The target is an HPt domain-containing protein from an unclassified Limnobacter.

Target sequence: MDLSNLSTEIDLETTLDRLCGDPALLLEILDMFLDEFLSEHDSLVSRVQAGDYAGVASKAHYFKGAAQNLGLERFHPGVKQLEQAAKEGDASSCIHTLDSLHDVARYILALRKSMQAA

Starting binder sequence: QESPEDRKLEKRLKILKRLIKAVEKFDDDDDEDDVKFVFELAQFVYHRIIKFLKKHKVSEPAKEQFEEAEKAYERAKEAIEEDQ

In silico complex, binder last:
């Protein structure tokens, strides 16, 4: 299984090692992660708009752990930034960061779809 | 034969069980942070299963598979917490 298209987004060596060299397991968890984040994006935007920064920070912390463990080298720093912006109650930083995370998640999803089509 | 909900649950339970087995393969020489990271992926998958079960009905055999996986997950969680 060729994961090279993901190497710009995932620290493949470390992540595969943690998963006992199982690329299918990595990809299944990655797909679940992308599905959950993309399904939650609009809700997170709504929480920022409603001033529910504690809810946004809690959810960012949840995604941060999974992103770190999957070795998502762009997504993980972005979700750390979201958590911090939410703790500061900075609505514009939260929205900007959520938009950036949405773009990263959709880019990784596109890489995944191209791997399935090949 | 199986419902789409049963099949989706069974796939997610297989992922969870594989992650728990990966946690169990770590020994005393392995980095504690690596064990924690793999278990946190298992927690992520477990949370997705719980959320799925709140929204969907599954068969009794599928519920029994979940209960088995839940016990394995809870044992792994307790083992990690005992190292505090």
């Amino acid at each position: 299984m060729d994961l090279s298209n993901l190497s710009t987004e995932i620290d493949l060596e470390t992540t595969l090692d943690r998963l006992c060299g199982d690329p299918a397991l990595l990809l299944e968890i990655l797909d679940m992660f992308l599905d959950e984040f993309l399904s939650e994006h609009d809700s997170l935007v709504s929480r920022v708009q409603a001033g529910d920064y504690a809810g946004v920070a809690s959810k960012a912390h949840y995604f941060k752990g999974a992103a770190q463990n999957l070795g998502l080298e762009r997504f993980h720093p972005g979700v750390k930034q979201l958590e911090q912006a939410a703790k500061e109650g900075d609505a514009s930083s939260c929205i900007h960061t959520l938009d950036s995370l949405h773009d990263v998640a959709r880019y990784i999803l596109a890489l995944r779809k191209s791997m399935q089509a090949a | 034969q199986e419902s789409p909900e049963d099949r989706k649950l069974e796939k997610r339970l297989k992922i969870l069980k594989r992650l728990i087995k990966a946690v169990e393969k770590f020994d005393d020489d392995d980095d504690e942070d690596d064990v924690k990271f793999v278990f946190e992926l298992a927690q992520f998958v477990y949370h997705r299963i719980i959320k799925f079960l709140k929204k969907h009905k599954v068969s009794e055999p599928a519920k029994e598979q979940f209960e088995e996986a839940e016990k394995a997950y809870e044992r792994a969680k307790e083992a990690i917490e005992e190292d505090q």

All structures and binding effects described here are computed rather than measured, so they may be mistaken.

## Mutant 1: K11R

The binder change K11R leaves predicted binding unchanged. K11, on the first helix, has no consistent partner on the target, and arginine only grazes the target's E28. The positive charge is conserved, and so slight a contact apparently adds little. The parent sequence, meaning the best design so far, keeps lysine.

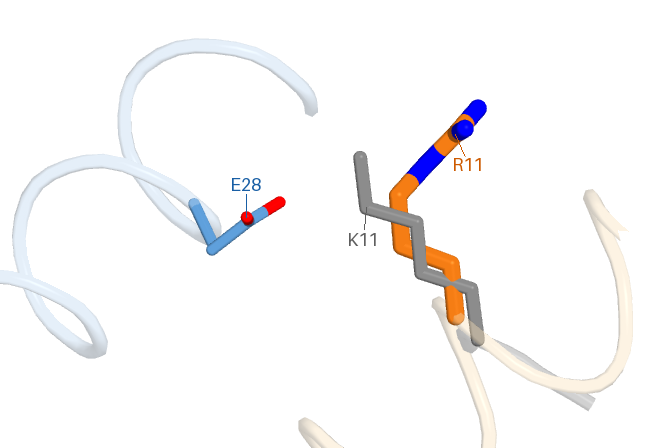
K11R beside the target's E28, with the old side chain in gray, the new one in orange and target residues in blue. Throughout, dashed lines are the polar contacts of just the one model drawn; some don't hold up in repeat predictions, and the text doesn't count them.

## Mutant 2: L41F

With L41F, the binder is predicted to bind more weakly. L41, on the second helix, nestles against the target's I29, N69 and L70. The mutant cannot be placed reliably on the target, so its contacts are unknown. A rigid aromatic ring may be too bulky for the space leucine fills, and L41 stays.

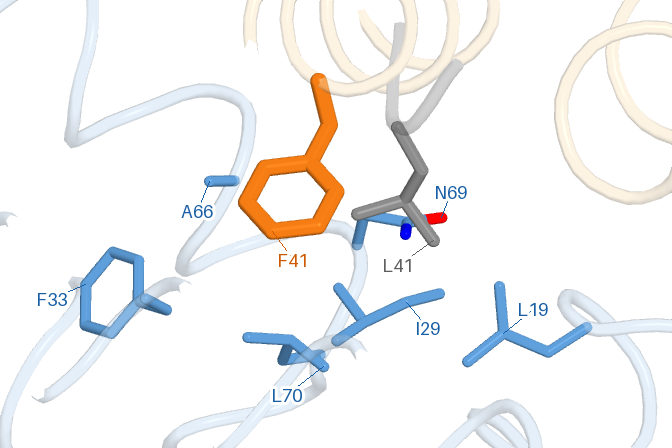
L41F with the target's L19, I29, F33, A66, N69 and L70.

## Mutant 3: A22E

A22E is predicted to be harmless. Alanine and glutamate at this first-helix position both just brush C20, in a target loop, so the added charge finds no partner. Elsewhere, binder F37 leaves the target's Q68, and binder K51 nears the similarly charged target K59, at no evident cost. The change is not kept.

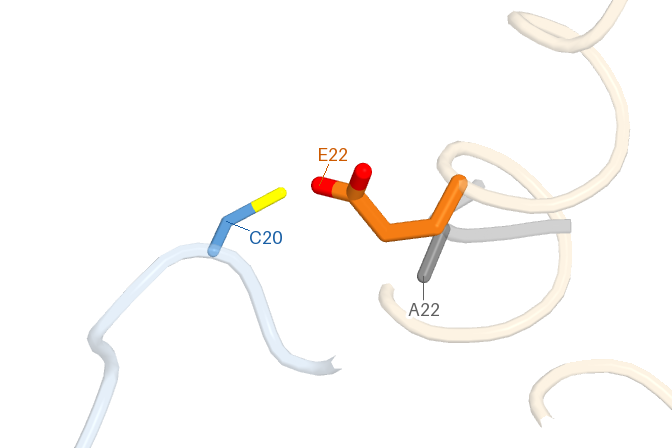
A22E near the target's C20.

## Mutant 4: V45M

The predicted effect of V45M is negative. Both side chains reach from the second helix to the target's M32, but binder F44 loses its own contact with M32, and binder H47 and F37 lose the target's Y62 and Q68. Binder D34 also approaches the like charge of target D17. The longer methionine probably disturbs how the helix sits, and valine remains.

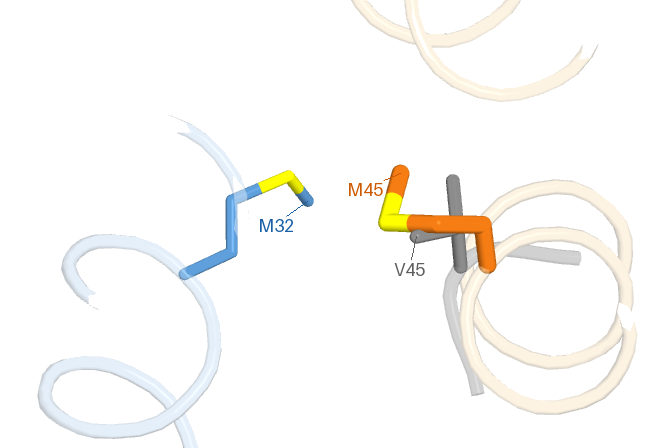
V45M next to the target's M32.

## Mutant 5: H47R

Predicted binding is unchanged by H47R. Histidine lies against the target's Y62, and arginine does the same. Each has a flat group suited to an aromatic neighbor, which may explain why they are interchangeable. The parent sequence retains H47.

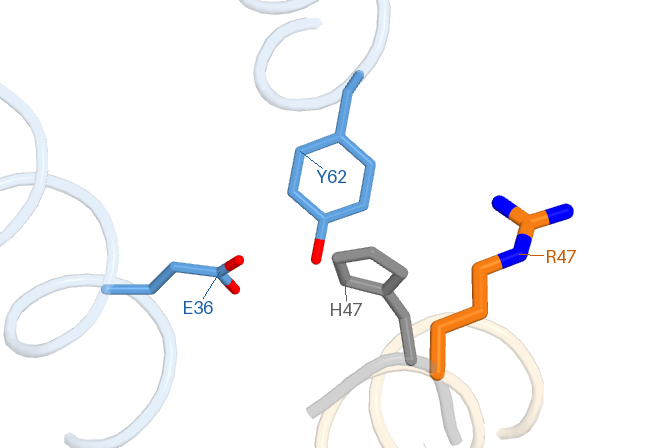
H47R with the target's E36 and Y62.

## Mutant 6: V38I

V38I is computed to be neutral. On the second helix, either branched side chain rests against the target's R18, and the extra carbon finds no new partner. Binder F37 and H47 lose touch with the target's Q68 and Y62 without a clear penalty. Valine is retained.

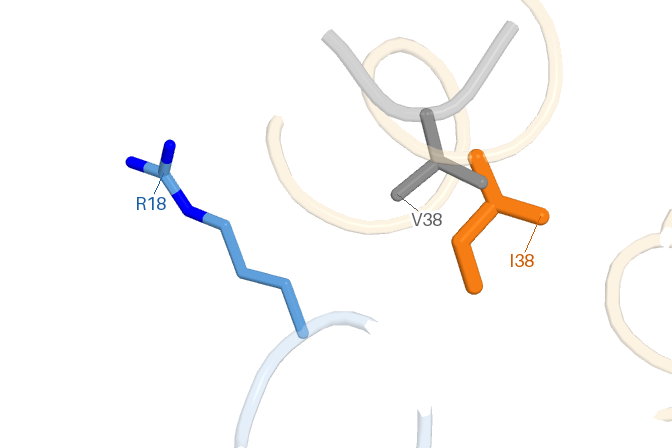
V38I beside the target's R18.

## Mutant 7: K25L

The K25L mutant is predicted to bind about as tightly as the parent sequence. Lysine, on the first helix, skims the target's C20, while leucine makes no lasting contact. A hydrophobic side chain presumably offers little when it has nothing to cover, and the change is dropped.

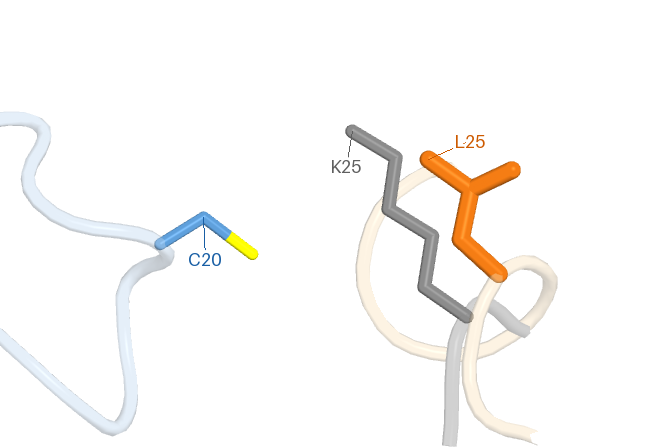
K25L near the target's C20.

## Mutant 8: R48Y

R48Y is predicted to make the binder bind much more tightly. On the second helix, arginine forms salt bridges with the target's D35 and E36. Tyrosine gives these up, but still lies against E36, hydrogen-bonds to D35 and adds contact with the target's M32.

Exposed salt bridges often contribute little, because water competes for the charges. The ring probably gains by covering nonpolar surface while its hydroxyl keeps a polar link. R48Y enters the parent sequence.

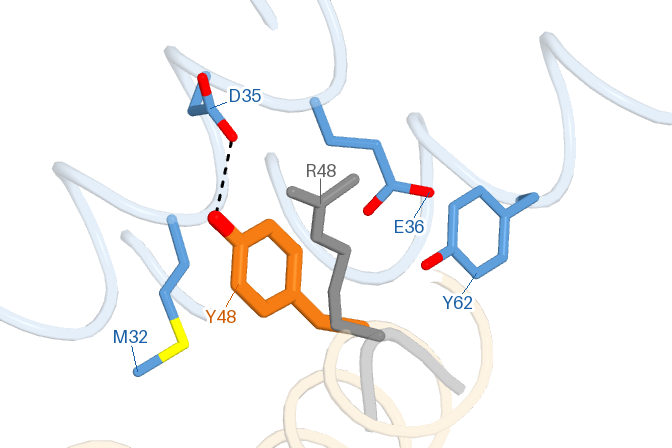
R48Y among the target's M32, D35, E36 and Y62.

## Mutant 9: E40D

Shortening binder E40 with E40D has no appreciable predicted effect. Glutamate hydrogen-bonds to the target's N69, whereas aspartate, one carbon shorter, scarcely reaches it. That bond therefore seems to contribute little. The parent sequence keeps E40.

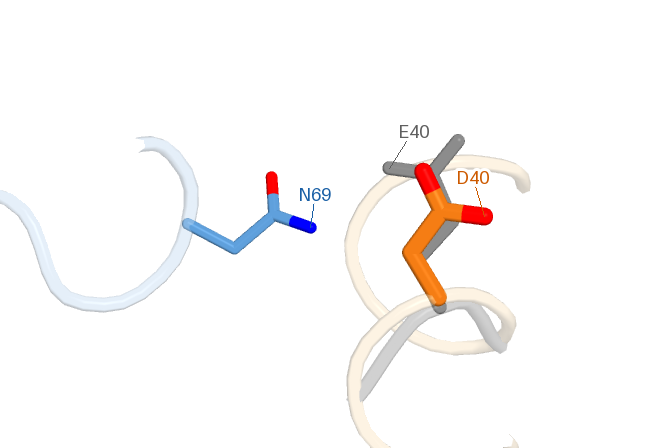
E40D beside the target's N69.

## Mutant 10: F37N

Predicted binding is improved by F37N. In the parent sequence, this second-helix phenylalanine contacts the target's R18, L19 and N69, but asparagine retains only N69. Binder L41 and F44 also lose contact with the target's I29.

These losses do not explain the gain. One possibility is that a small polar side chain suits the partly polar surroundings better than a large ring. F37N is carried forward alongside R48Y.

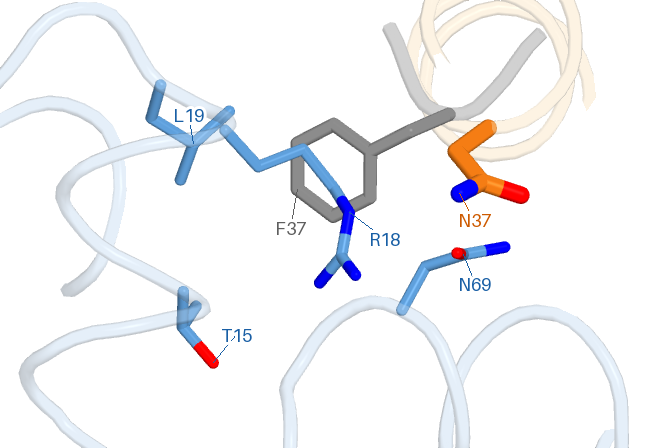
F37N with the target's T15, R18, L19 and N69.

## Mutant 11: F44M

F44M is computed to be strongly unfavorable. From the second helix, phenylalanine spans the target's M32, F33, Y62 and A66, while methionine reaches only Y62 and A66. Nearby, binder L41 and V45 lose the target's L70 and I29.

Although methionine is hydrophobic, its slim, flexible chain probably cannot fill this patch as a broad ring does. A new salt bridge from binder R18 to target E28, replacing that from binder K11, does not compensate. F44 stays.

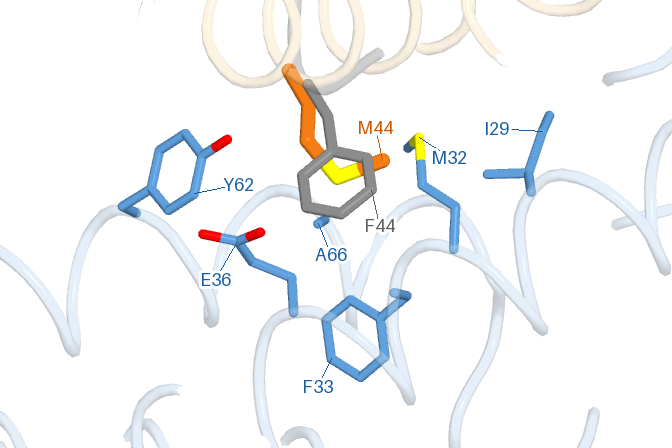
F44M amid the target's I29, M32, F33, E36, Y62 and A66.

## Mutant 12: H47W

H47W is predicted to be harmful. Histidine's contact with the target's Y62 dwindles to a glancing one with tryptophan, and binder L41 loses the target's L70. Since flexible arginine is tolerated here, the difficulty is probably the wide, rigid double ring. The change is rejected.

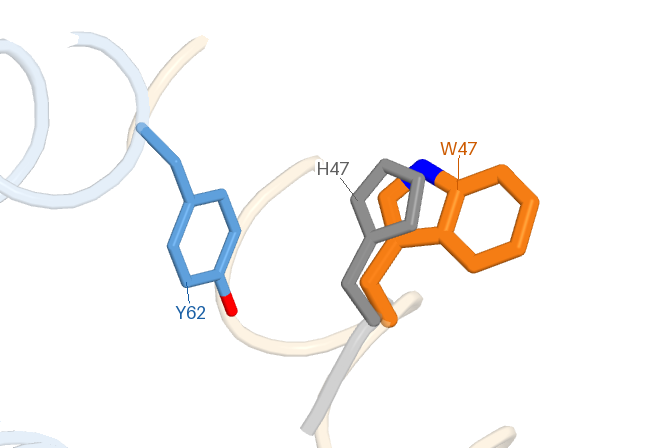
H47W next to the target's Y62.

## Mutant 13: L19A

Trimming the binder's first helix with L19A leaves predicted binding unchanged. Leucine contacts the target's I29, whereas alanine only grazes the target's L25. Meanwhile, binder R18 settles against target L25 and takes over the salt bridge to target E28, and binder K25 meets target C20. These adjustments may offset the loss. The parent sequence keeps leucine.

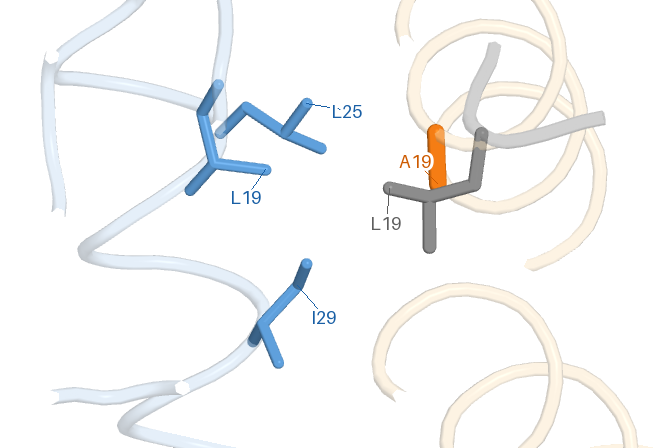
Binder L19A with the target's L19, L25 and I29.

## Mutant 14: V45M

On the parent sequence that now carries R48Y and F37N, V45M is predicted to bind much more weakly. Valine here touches both I29 and M32 of the target, but methionine keeps only M32, and binder Y48 sits less closely against the target's D35. The penalty in both backgrounds suggests that this site needs a compact side chain. V45 is retained.

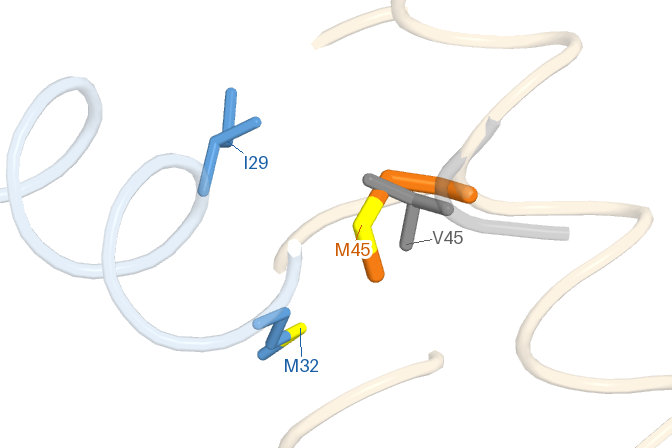
V45M with the target's I29 and M32.

## Mutant 15: A22I

A22I is predicted to be helpful. Alanine makes no regular contact in the parent sequence, whereas isoleucine reaches the target's L19 and C20. Binder R18 and L19 also gain contact with target L25, and binder N37 with target R18.

Glutamate brought no predicted gain here in the earlier background, so the benefit likely comes from nonpolar bulk meeting a nonpolar patch. A22I joins the parent sequence.

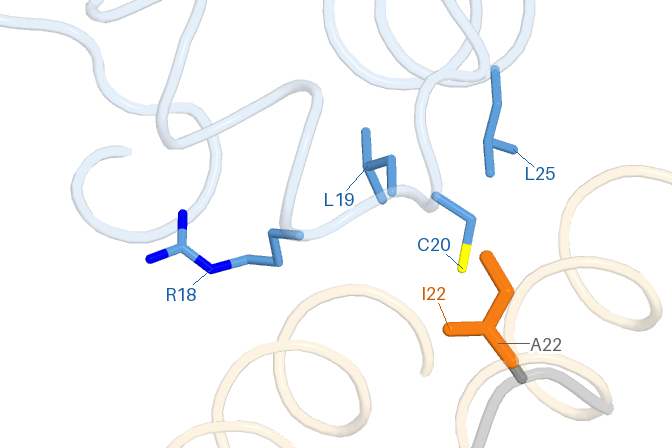
A22I near the target's R18, L19, C20 and L25.

## Mutant 16: K55R

K55R is computed to be neither favorable nor unfavorable. Neither side chain engages the target from this second-helix position, and the charge is the same. A hydrogen bond involving the backbone appears between binder N37 and target N69, with no evident benefit. Lysine stays.

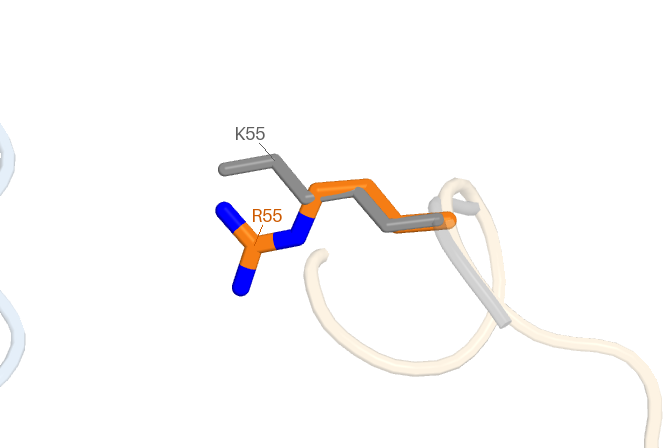
K55R, with no target residue close enough to draw.

## Mutant 17: K11R

Repeated on the current parent sequence, K11R is predicted to be harmless. Lysine now forms a salt bridge with the target's E28, and arginine keeps it while lying more closely against that residue. Either positive side chain seems to serve, and the change is not adopted.

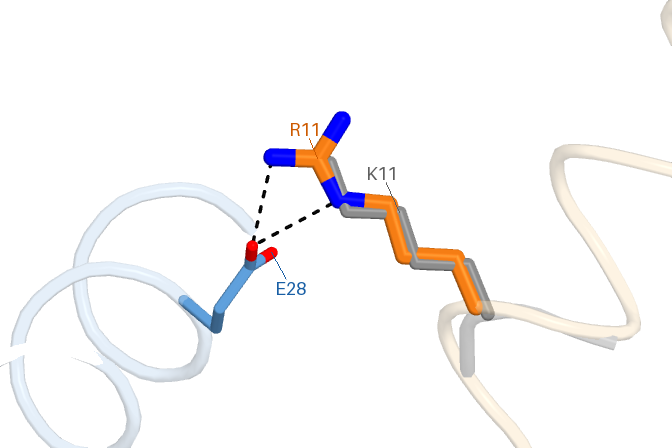
K11R beside the target's E28.

## Mutant 18: P61E

With P61E, predicted binding is unchanged. The position lies on the binder's third helix, where neither proline nor glutamate contacts the target. Distance from the interface probably explains the indifference, and proline remains.

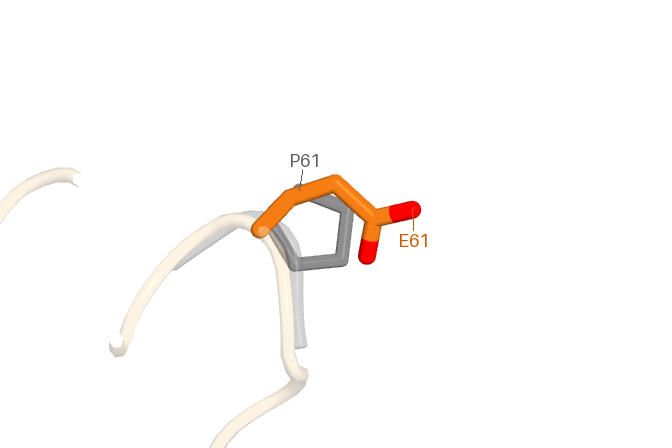
P61E, with no target residue near enough to show.

## What the predictions favor

The best design combines A22I, F37N and R48Y. It is predicted to bind much more tightly than the starting binder, and its interface is modelled with confidence.

Final binder sequence: QESPEDRKLEKRLKILKRLIKIVEKFDDDDDEDDVKNVFELAQFVYHYIIKFLKKHKVSEPAKEQFEEAEKAYERAKEAIEEDQ

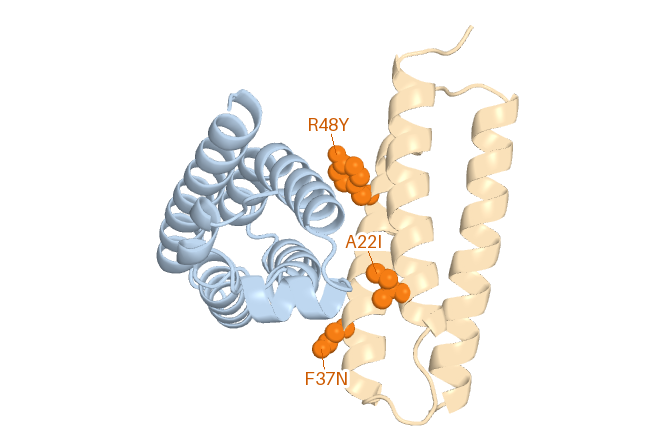
The whole final complex, with the target in pale blue, the binder in pale orange and the side chains that differ from the start as orange spheres.

The predictions favor closely fitted hydrophobic side chains on the binder's second helix. Position 44 prefers phenylalanine across the target's M32, F33, Y62 and A66. Position 41 suits leucine against the target's N69 and L70, and position 45 suits compact valine against the target's I29 and M32. At position 48, tyrosine does far better than arginine, covering the target's M32 while hydrogen-bonding to D35.

Around this core, the predictions favor isoleucine at binder position 22, against the target's L19 and C20, and small, polar asparagine at 37, beside the target's R18 and N69. Position 47 accepts histidine or arginine against the target's Y62. The changes tried at binder positions 11, 19, 25, 38, 40, 55 and 61 make little predicted difference.

The changes to avoid are those that appear to spoil the fit: a bulky ring at 41, a longer chain at 45, tryptophan at 47, and a flexible chain in place of the ring at 44.